Mutating a nanobody against a Vibrio DUF1566 domain-containing protein

The starting design was a 117-residue nanobody (VHH), modelled against a DUF1566 domain-containing protein from Vibrio.

Target sequence: METDNHGPTGEFATFRNLEPTRLCAQYNTIGLYGRTNWRLATRDELSSLHSHYGNMFNAKGWATGDFYWSATSSGSNYYRVALGDGVVGSSPLSYHNYASCVSDS

Starting nanobody: QVQLQESGGGLVQPGGSLRLSCAASGSVSILDDRGWYRQAPGKQREPVAISLTERLHLYAEPVKGRFTISRDNAQNKVYLQMNSLKPEDTAVYYCWLQHYDTGAESWGQGTQVTVSS

Backbone model:
């Protein structure tokens, strides 16, 4: 599984509303890294990253000052995962969280 | 419901520069993606640059480092600064907008860019 590693430029930007989904969709439009199957990770996929690597800033330099959006819905909210300590929450789309896209091999 | 009008195309020598502008009117949101596509004779229309926010921009590989997209949300304009132009950049350039909520696309009528000695 390939990731965009902190977003398209490595910046620690946060996103809200439909921006995270549109980010991954436009990666597909432009063919980022020669791939066209970019998407947001599920809650379980993000939790698995933390379970495997621990604190993602220490392990891979990912931002950990806030949560990451997942593709997994919780009613009208979406789950989010803190990659510093593995905490899972949920929030309305109006919140600002980090976003990272993934591409399956 | 969205009208897009391009300007700034023309004839330029290799190594030269051009700046394209696109004015959007109608039902636009700052959340809408916008950008530039191009179509050379006998080729499919292809994406060139996409602006998702005022700070987040994506570029097709052949133009990275040479082209820069920018937007003015207050005036609903998007720009493409094209530097170090090559004959391969010759195409009709189309302004493009995609609504954030429906995914519906709007297209300008195009502006010709010709890079030739």
């Amino acid at each position: 599984m390939e990731t965009d590693n902190h977003g398209p430029t490595g910046e620690f930007a946060t996103f809200r509303n439909l921006e995270p989904t549109r980010l991954c969709a436009q990666y597909n439009t432009i063919g980022l890294y020669g791939r066209t199957n970019w998407r947001l990770a599920t809650r379980d996929e993000l939790s698995s990253l933390h379970s495997h690597y621990g604190n993602m800033f220490n392990a891979k330099g990912w931002a950990t000052g806030d949560f990451y959006w997942s593709a997994t819905s919780s009613g009208s909210n979406y789950y989010r995962v803190a990659l510093g300590d593995g905490v899972v929450g949920s929030s309305p789309l109006s919140y600002h969280n980090y976003a990272s896209c993934v591409s399956d091999s | 419901q969205v009208q897009l009008q391009e300007s700034g195309g023309g004839l330029v020598q290799p190594g030269g520069s051009l700046r394209l502008s696109c004015a959007a009117s109608g039902s636009v949101s700052i959340l809408d993606d916008r950008g530039w596509y191009r179509q050379a004779p006998g080729k499919q229309r292809e994406p060139v640059a996409i602006s998702l926010t005022e700070r987040l921009h994506l570029y097709a590989e052949p133009v990275k480092g040479r082209f820069t997209i920018s937007r003015d949300n207050a005036q609903n304009k998007v720009y493409l600064q094209m530097n170090s132009l090559k004959p391969e950049d010759t195409a009709v350039y189309y302004c493009w907008l995609q609504h954030y909520d429906t995914g519906a696309e709007s297209w300008g009528q195009g502006t010709q860019v010709t890079v030739s000695s």

Numbering runs sequentially along each chain and follows no antibody scheme. The structures were all computed, and the binding outcomes were judged from those models rather than measured.

The nanobody sat against a helical stretch of the target. In CDR1, D33 formed a salt bridge with target R22 and a hydrogen bond with target Q26, while the backbone of L31 bonded to R22. The CDR2 residues I50, L52, L56 and L58 spread over target P8, F15, L23, Q26, Y27, T29 and I30, and framework residues P47 and A60 also reached I30. From CDR3, Q98 hydrogen-bonded to target Q26 and Y100 leaned on target R22. Every mutation below was made in the nanobody, on the running best at the time.

1. I50L changed a CDR2 isoleucine that lay against target Q26, T29 and I30. With I50L introduced, binding was predicted to weaken, so the starting design stayed. The variant had no reliable docked position from which to read contacts. Leucine is the same size as isoleucine but branches further from the backbone, and that shape may have fitted less well in this version of the interface.

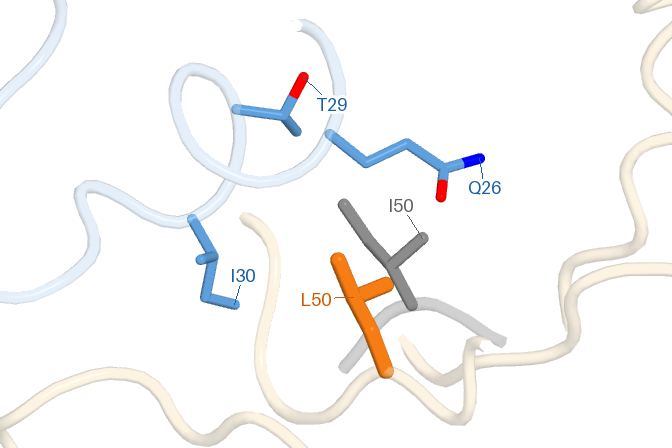
I50L with target Q26, T29 and I30, showing the old side chain in gray, the new one in orange and target residues in blue. The close-ups each come from a single predicted structure, whose polar contacts are dashed; the description keeps to bonds found in a majority of the models.

2. L31R replaced a CDR1 leucine whose contact was a backbone hydrogen bond to target R22. This variant was predicted to bind more tightly and became the running best. The arginine formed a salt bridge with target E19 and also lay against target R16, close to a like charge. Presumably the pairing with E19 outweighed that repulsion, putting to work a side chain that had contributed little.

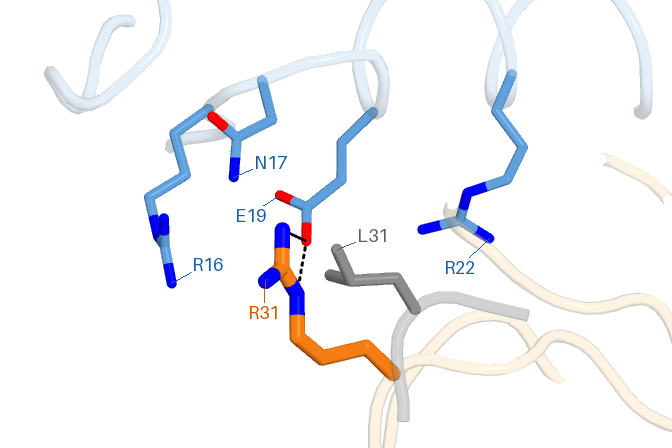
L31R with target R16, N17, E19 and R22.

3. I50V/L56Y altered two CDR2 residues: I50, which met target Q26, T29 and I30, and L56, which by then only grazed target L23. In this variant the predicted hold on the target was much weaker, and both mutations were dropped. No convincing complex emerged. Valine could have left a gap, or the tyrosine ring could have crowded its surroundings, but the pair cannot be separated.

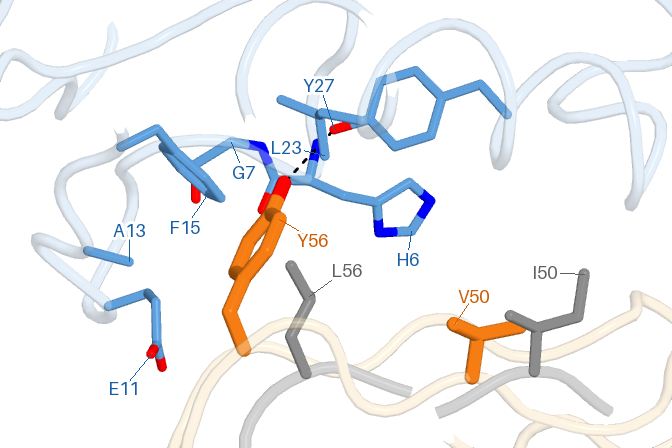
I50V/L56Y with nearby target residues, including F15, L23 and Y27.

4. L58K/Y59F changed a leucine resting on target Q26, Y27 and I30, along with a tyrosine that just brushed I30. Predicted binding after these mutations was sharply reduced, and neither was kept. The model could not place the nanobody with any certainty. I would suspect the lysine, since covering a charge with nonpolar surface is costly and Y59F only removes a peripheral hydroxyl, but that is an inference.

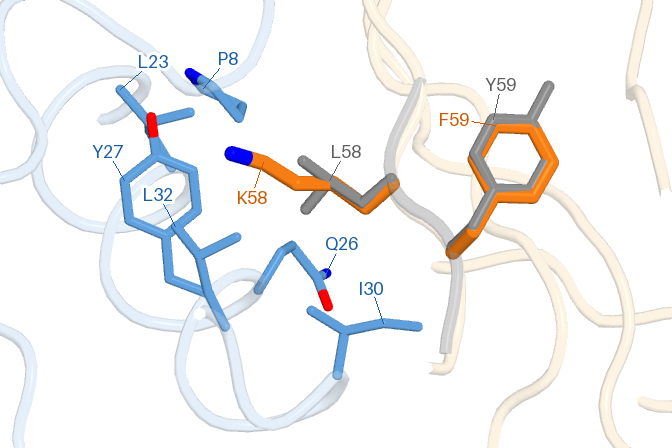
L58K/Y59F laid onto the earlier design's pose, with target residues including Q26, Y27 and I30.

5. D33F removed the aspartate that made a salt bridge with target R22 and a hydrogen bond with target Q26. Judged against the running best, the modelled hold was firmer, and F33 was carried forward. The ring lay across target R22, L23 and Q26. Nearby, binder L52 picked up target Y27, while binder I50 lost Q26 and T29 and binder L58 lost Q26. Arginine and glutamine have hydrocarbon stems beneath their polar tips, and covering those together with L23 was apparently worth more than the aspartate's polar bonds.

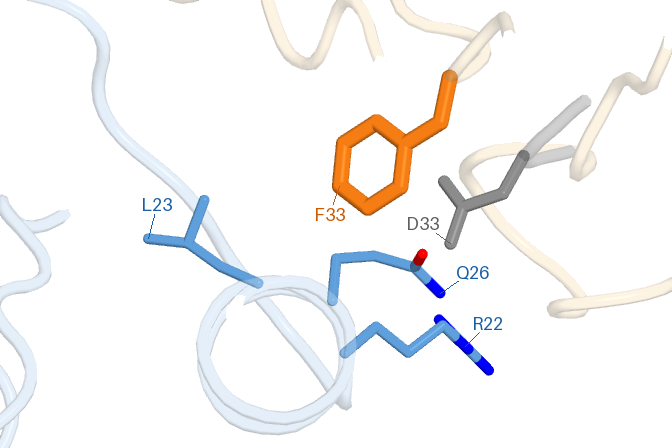
D33F with target R22, L23 and Q26.

6. G103V added a side chain to a CDR3 glycine that had only slight contact with target R22. With the valine introduced, binding was expected to stay about the same, so the glycine remained. V103 did settle against R22, and binder L58 and A60 regained contact with target Q26 and I30, respectively. The extra contacts did not translate into a predicted gain.

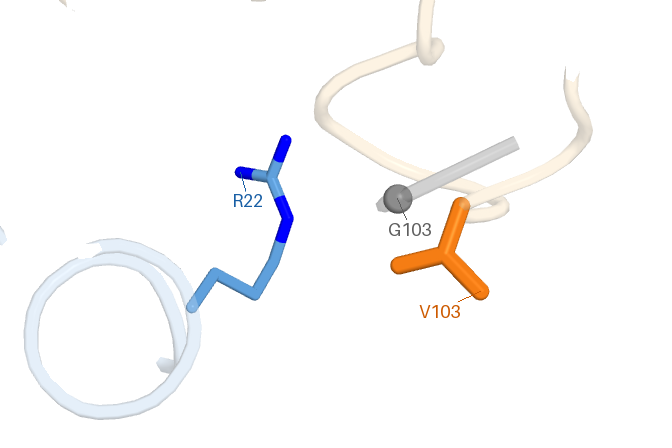
G103V with target R22.

7. T53N/L58T changed a CDR2 threonine that skimmed target E11, A13 and F15, plus the leucine covering target Y27 and I30. The variant was predicted to bind far more loosely and was set aside. It had no dependable binding arrangement. Threonine is shorter and more polar than leucine, so it may have left Y27 and I30 poorly covered, although T53N could share the blame.

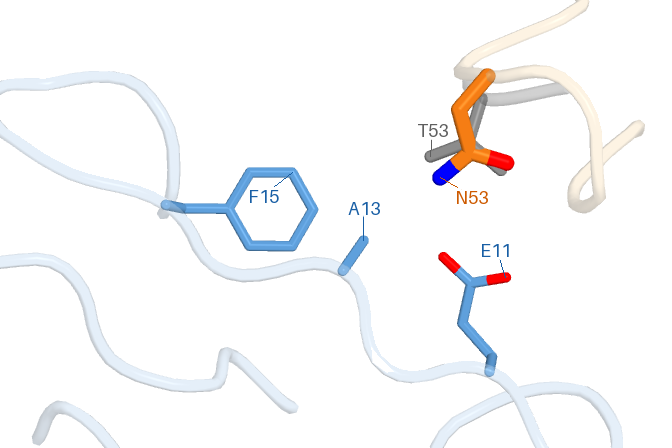
T53N laid onto the earlier design's pose, with target E11, A13 and F15.

8. L52R replaced the CDR2 leucine nestled against target L23, Q26 and Y27. The computed hold on the target was much weaker, and L52 stayed. No trustworthy pose was found. As a lone mutation, this was good evidence that the position mattered. The likely explanation is that a compact hydrophobic side chain filled this spot, whereas a long, charged one had neither room nor a convenient acidic partner.

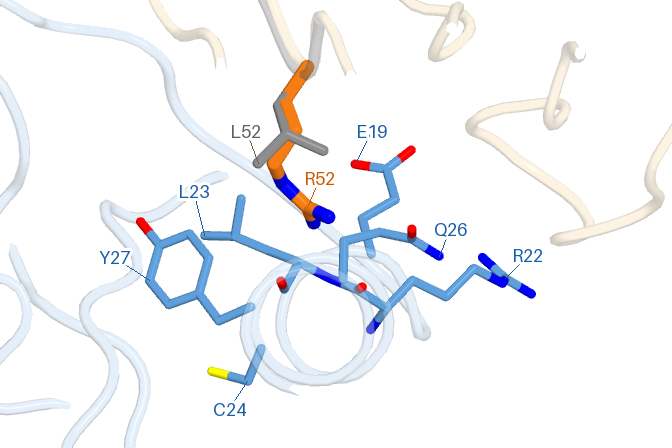
L52R laid onto the earlier design's pose, with target residues including L23, Q26 and Y27.

9. Y100K changed a CDR3 tyrosine that now lay against target E19 and bonded to target R22 through the backbone. Predicted binding afterwards was essentially unchanged, and the lysine was not adopted. K100 kept the backbone bond, touched target F15 and E19, and formed a salt bridge with E19, while binder L56 reached target P8. Perhaps the new ion pair only repaid the cost of shedding water, especially with binder R31 already nearby to serve E19.

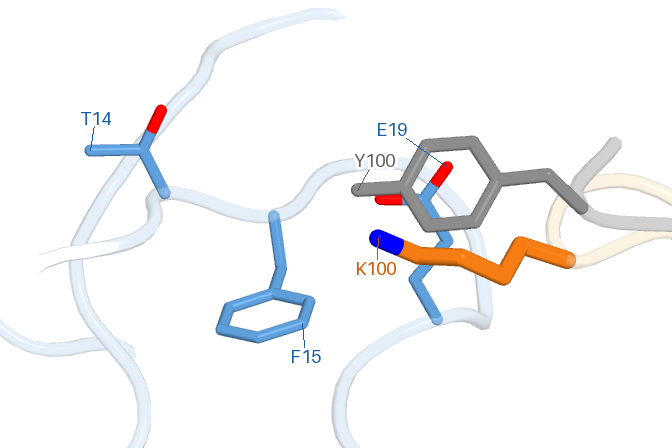
Y100K with target T14, F15 and E19.

10. I50L/H99R combined a change at I50, by then touching only target I30, with one at a CDR3 histidine that had no consistent target contact. Compared with the running best, the predicted hold was firmer, and both mutations were kept. L50 reached target Q26 as well as I30, R99 lightly touched target R22, and binder L56 came to rest on target Y27. I50L alone had done worse in the first variant, before R31 and F33 were present. Either the changed surroundings suited leucine or H99R supplied the gain, and neither was tested alone on this background.

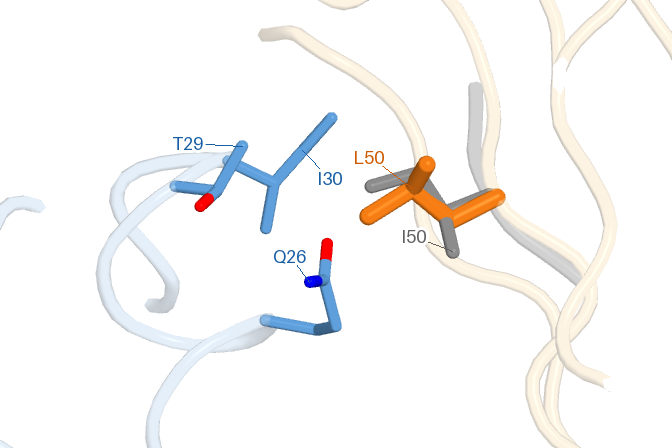
I50L with target Q26, T29 and I30.

11. Y59E put an acid in place of the CDR2 tyrosine at the fringe of target I30. With this mutation, binding was predicted to remain about level, and Y59 was retained. The glutamate made the same marginal contact, and binder A60 touched target I30. Such a large chemical change with so little effect suggested that this side chain lay mostly outside the interface.

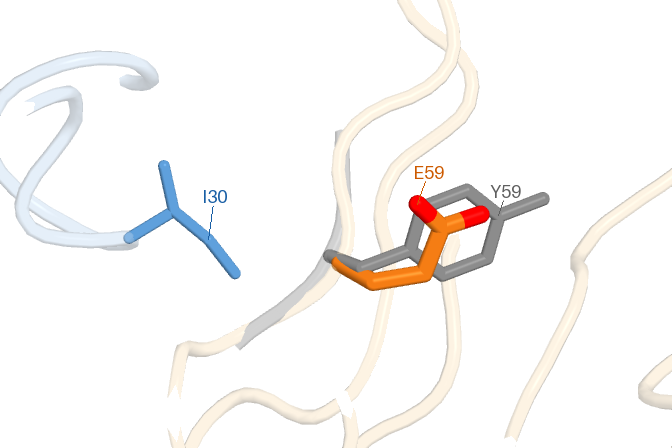
Y59E with target I30.

12. L58Y enlarged the leucine that sat on target Y27 and I30. This variant was modelled as binding much more loosely, so the leucine stayed. The nanobody no longer docked convincingly. Here position 58 was changed alone, and a rigid ring with a hydroxyl was probably a poor fit. Together with the lysine and threonine variants, this pointed to a need for both moderate size and nonpolar character.

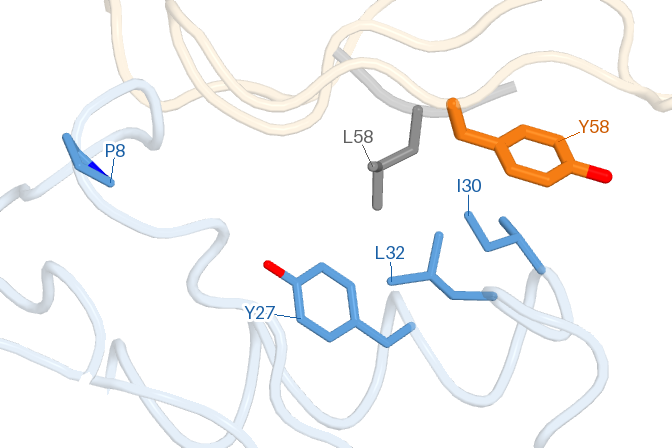
L58Y with target P8, Y27, I30 and L32.

13. F33K replaced the ring spanning target R22, L23 and Q26. In this variant the expected hold was far weaker, and F33 was kept. There was no credible complex to inspect. Lysine would give up the broad, flat surface and bring a positive charge next to target R22, which may explain why it did so badly where the original aspartate had at least supported a pose.

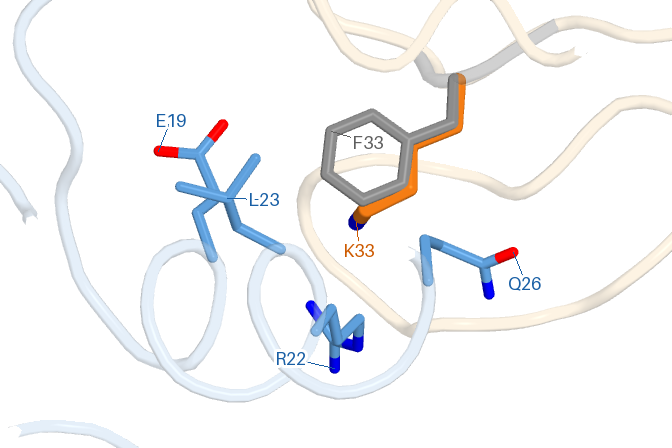
F33K laid onto the earlier design's pose, with target E19, R22, L23 and Q26.

14. L52P/Y59R changed the leucine on target L23, Q26 and Y27, and the tyrosine at the edge of target I30. Computed binding after the pair was greatly reduced, and both were discarded. P52 still met L23 and Q26 but lost Y27, R59 remained peripheral, and binder L50 gained target T29. Proline's short reach and backbone constraint make it the likelier cause, though Y59R was not tested separately.

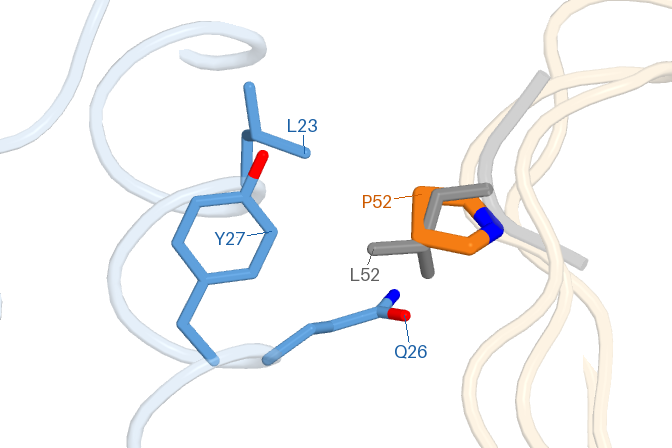
L52P with target L23, Q26 and Y27.

15. Y100L revisited the tyrosine that contacted target E19 and made a backbone bond to target R22. Judged against the running best, the predicted hold was firmer, and this variant took over. L100 kept both interactions and added target F15. Binder R55 gained contact with target F12, binder D101 made a backbone bond to target R22, and binder T53 lost F15. Lysine had also reached F15 without a gain, so that contact alone was not the explanation. A compact, uncharged side chain may have let the neighboring loops seat better.

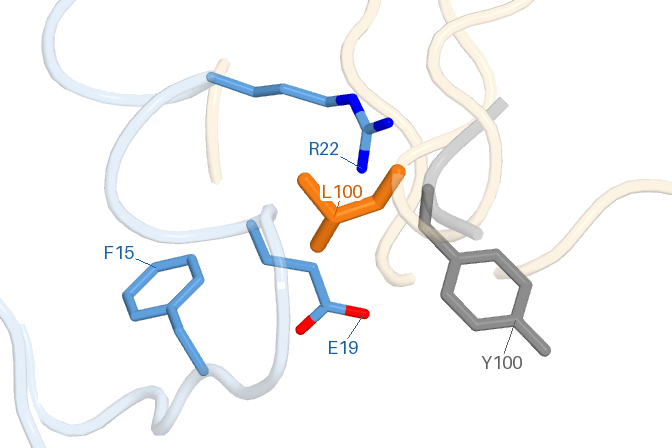
Y100L with target F15, E19 and R22.

16. L50M/L52G changed two leucines, the first touching target Q26 and I30 and the second target L23, Q26 and Y27. With both introduced, binding was predicted to weaken greatly, and the running best stood. M50 kept its neighbors and added target T29, but G52 made no lasting contact, and binder R55 lost target F12. The space left at position 52 seems the more plausible cause, consistent with the other variants that gave up this leucine.

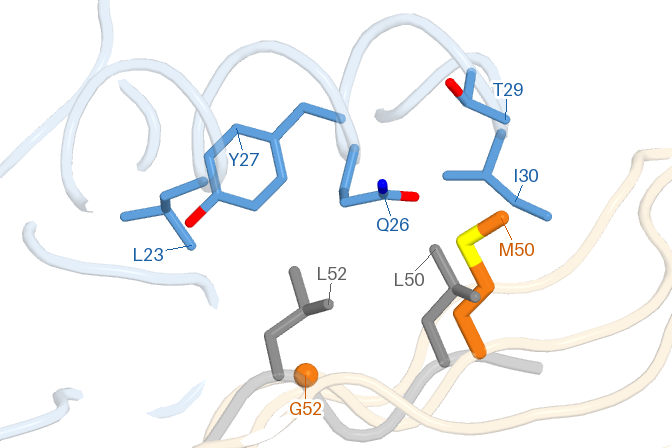
L50M/L52G with target L23, Q26, Y27, T29 and I30.

17. L50R/Y59P replaced the leucine on target Q26 and I30 and the tyrosine that grazed I30. The variant was predicted to bind far more loosely and was not kept. R50 hydrogen-bonded to Q26 and still touched I30, while P59 stayed marginal. Binder P47 lost target I30, and binder R55 lost target F12. A charge beside the hydrophobic patch could be responsible, as could a proline distorting the backbone next to binder L58.

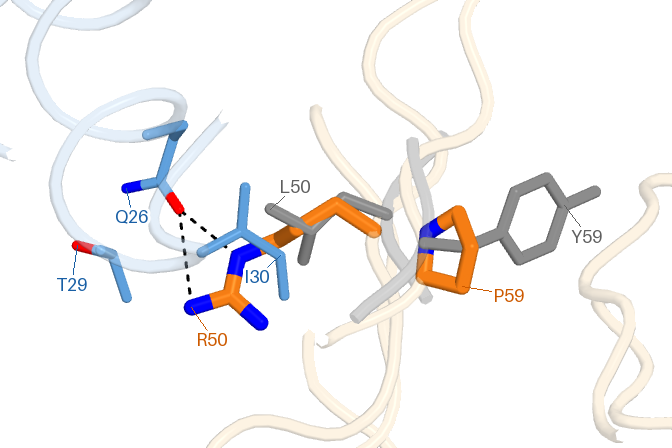
L50R/Y59P with target Q26, T29 and I30.

18. R31L/F33D restored the original CDR1 residues. R31 had been pairing with target E19 and hydrogen-bonding to the backbone of target T14, while F33 covered target R22, L23 and Q26. The modelled hold was much weaker, and the reversion was dropped. No reliable pose remained. This agreed with the separate gains from L31R and D33F, and suggested that the later mutations could not stand in for them.

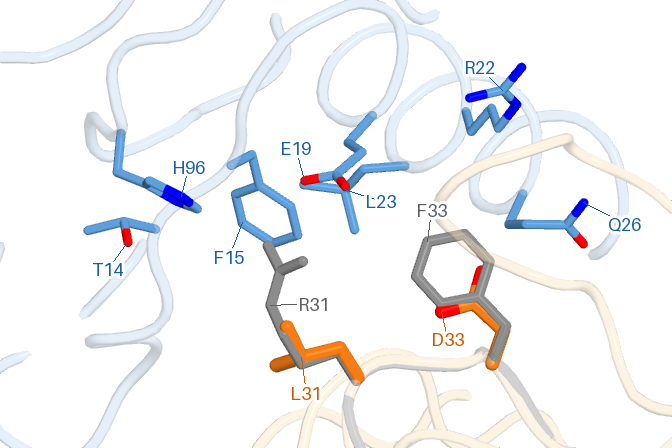
R31L/F33D laid onto the earlier design's pose, with target residues including T14, E19, R22, L23 and Q26.

The overall best was variant 15, carrying L31R/D33F/I50L/H99R/Y100L. Its interface was modelled with confidence, and it was predicted to bind far better than the starting design.

Final nanobody: QVQLQESGGGLVQPGGSLRLSCAASGSVSIRDFRGWYRQAPGKQREPVALSLTERLHLYAEPVKGRFTISRDNAQNKVYLQMNSLKPEDTAVYYCWLQRLDTGAESWGQGTQVTVSS

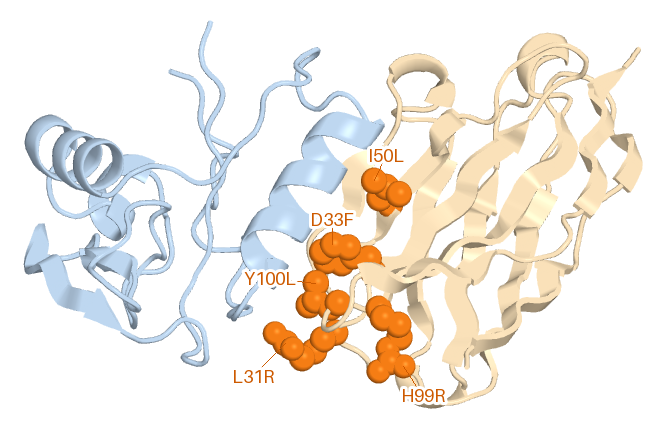
The whole final complex, with the target in pale blue, the nanobody in pale orange and the side chains that differ from the start as orange spheres.

The predictions favored hydrophobic coverage of the target's helical face at R22, L23, Q26, Y27 and I30. On the binder, that meant phenylalanine at 33 and leucine at 52 and 58, with more tentative support for leucine at 50. Toward the edge, they favored arginine at 31 to pair with target E19, and leucine at 100 against target F15 and E19. Polar contacts completed the modelled site: binder Q98 bonded to target Q26, residues 100 to 102 made backbone bonds with target R22, and binder T53 and R55 bonded to target E11 and the G10 backbone.

The changes to avoid were positive charge at binder positions 33 and 52 and a bulky ring at 58. Variants that shortened 52, put polar side chains at 58 or placed arginine at 50 also fared badly, though always alongside another mutation. Glutamate at 59, lysine at 100 and valine at 103 made little predicted difference, so an added contact or salt bridge was not enough in itself.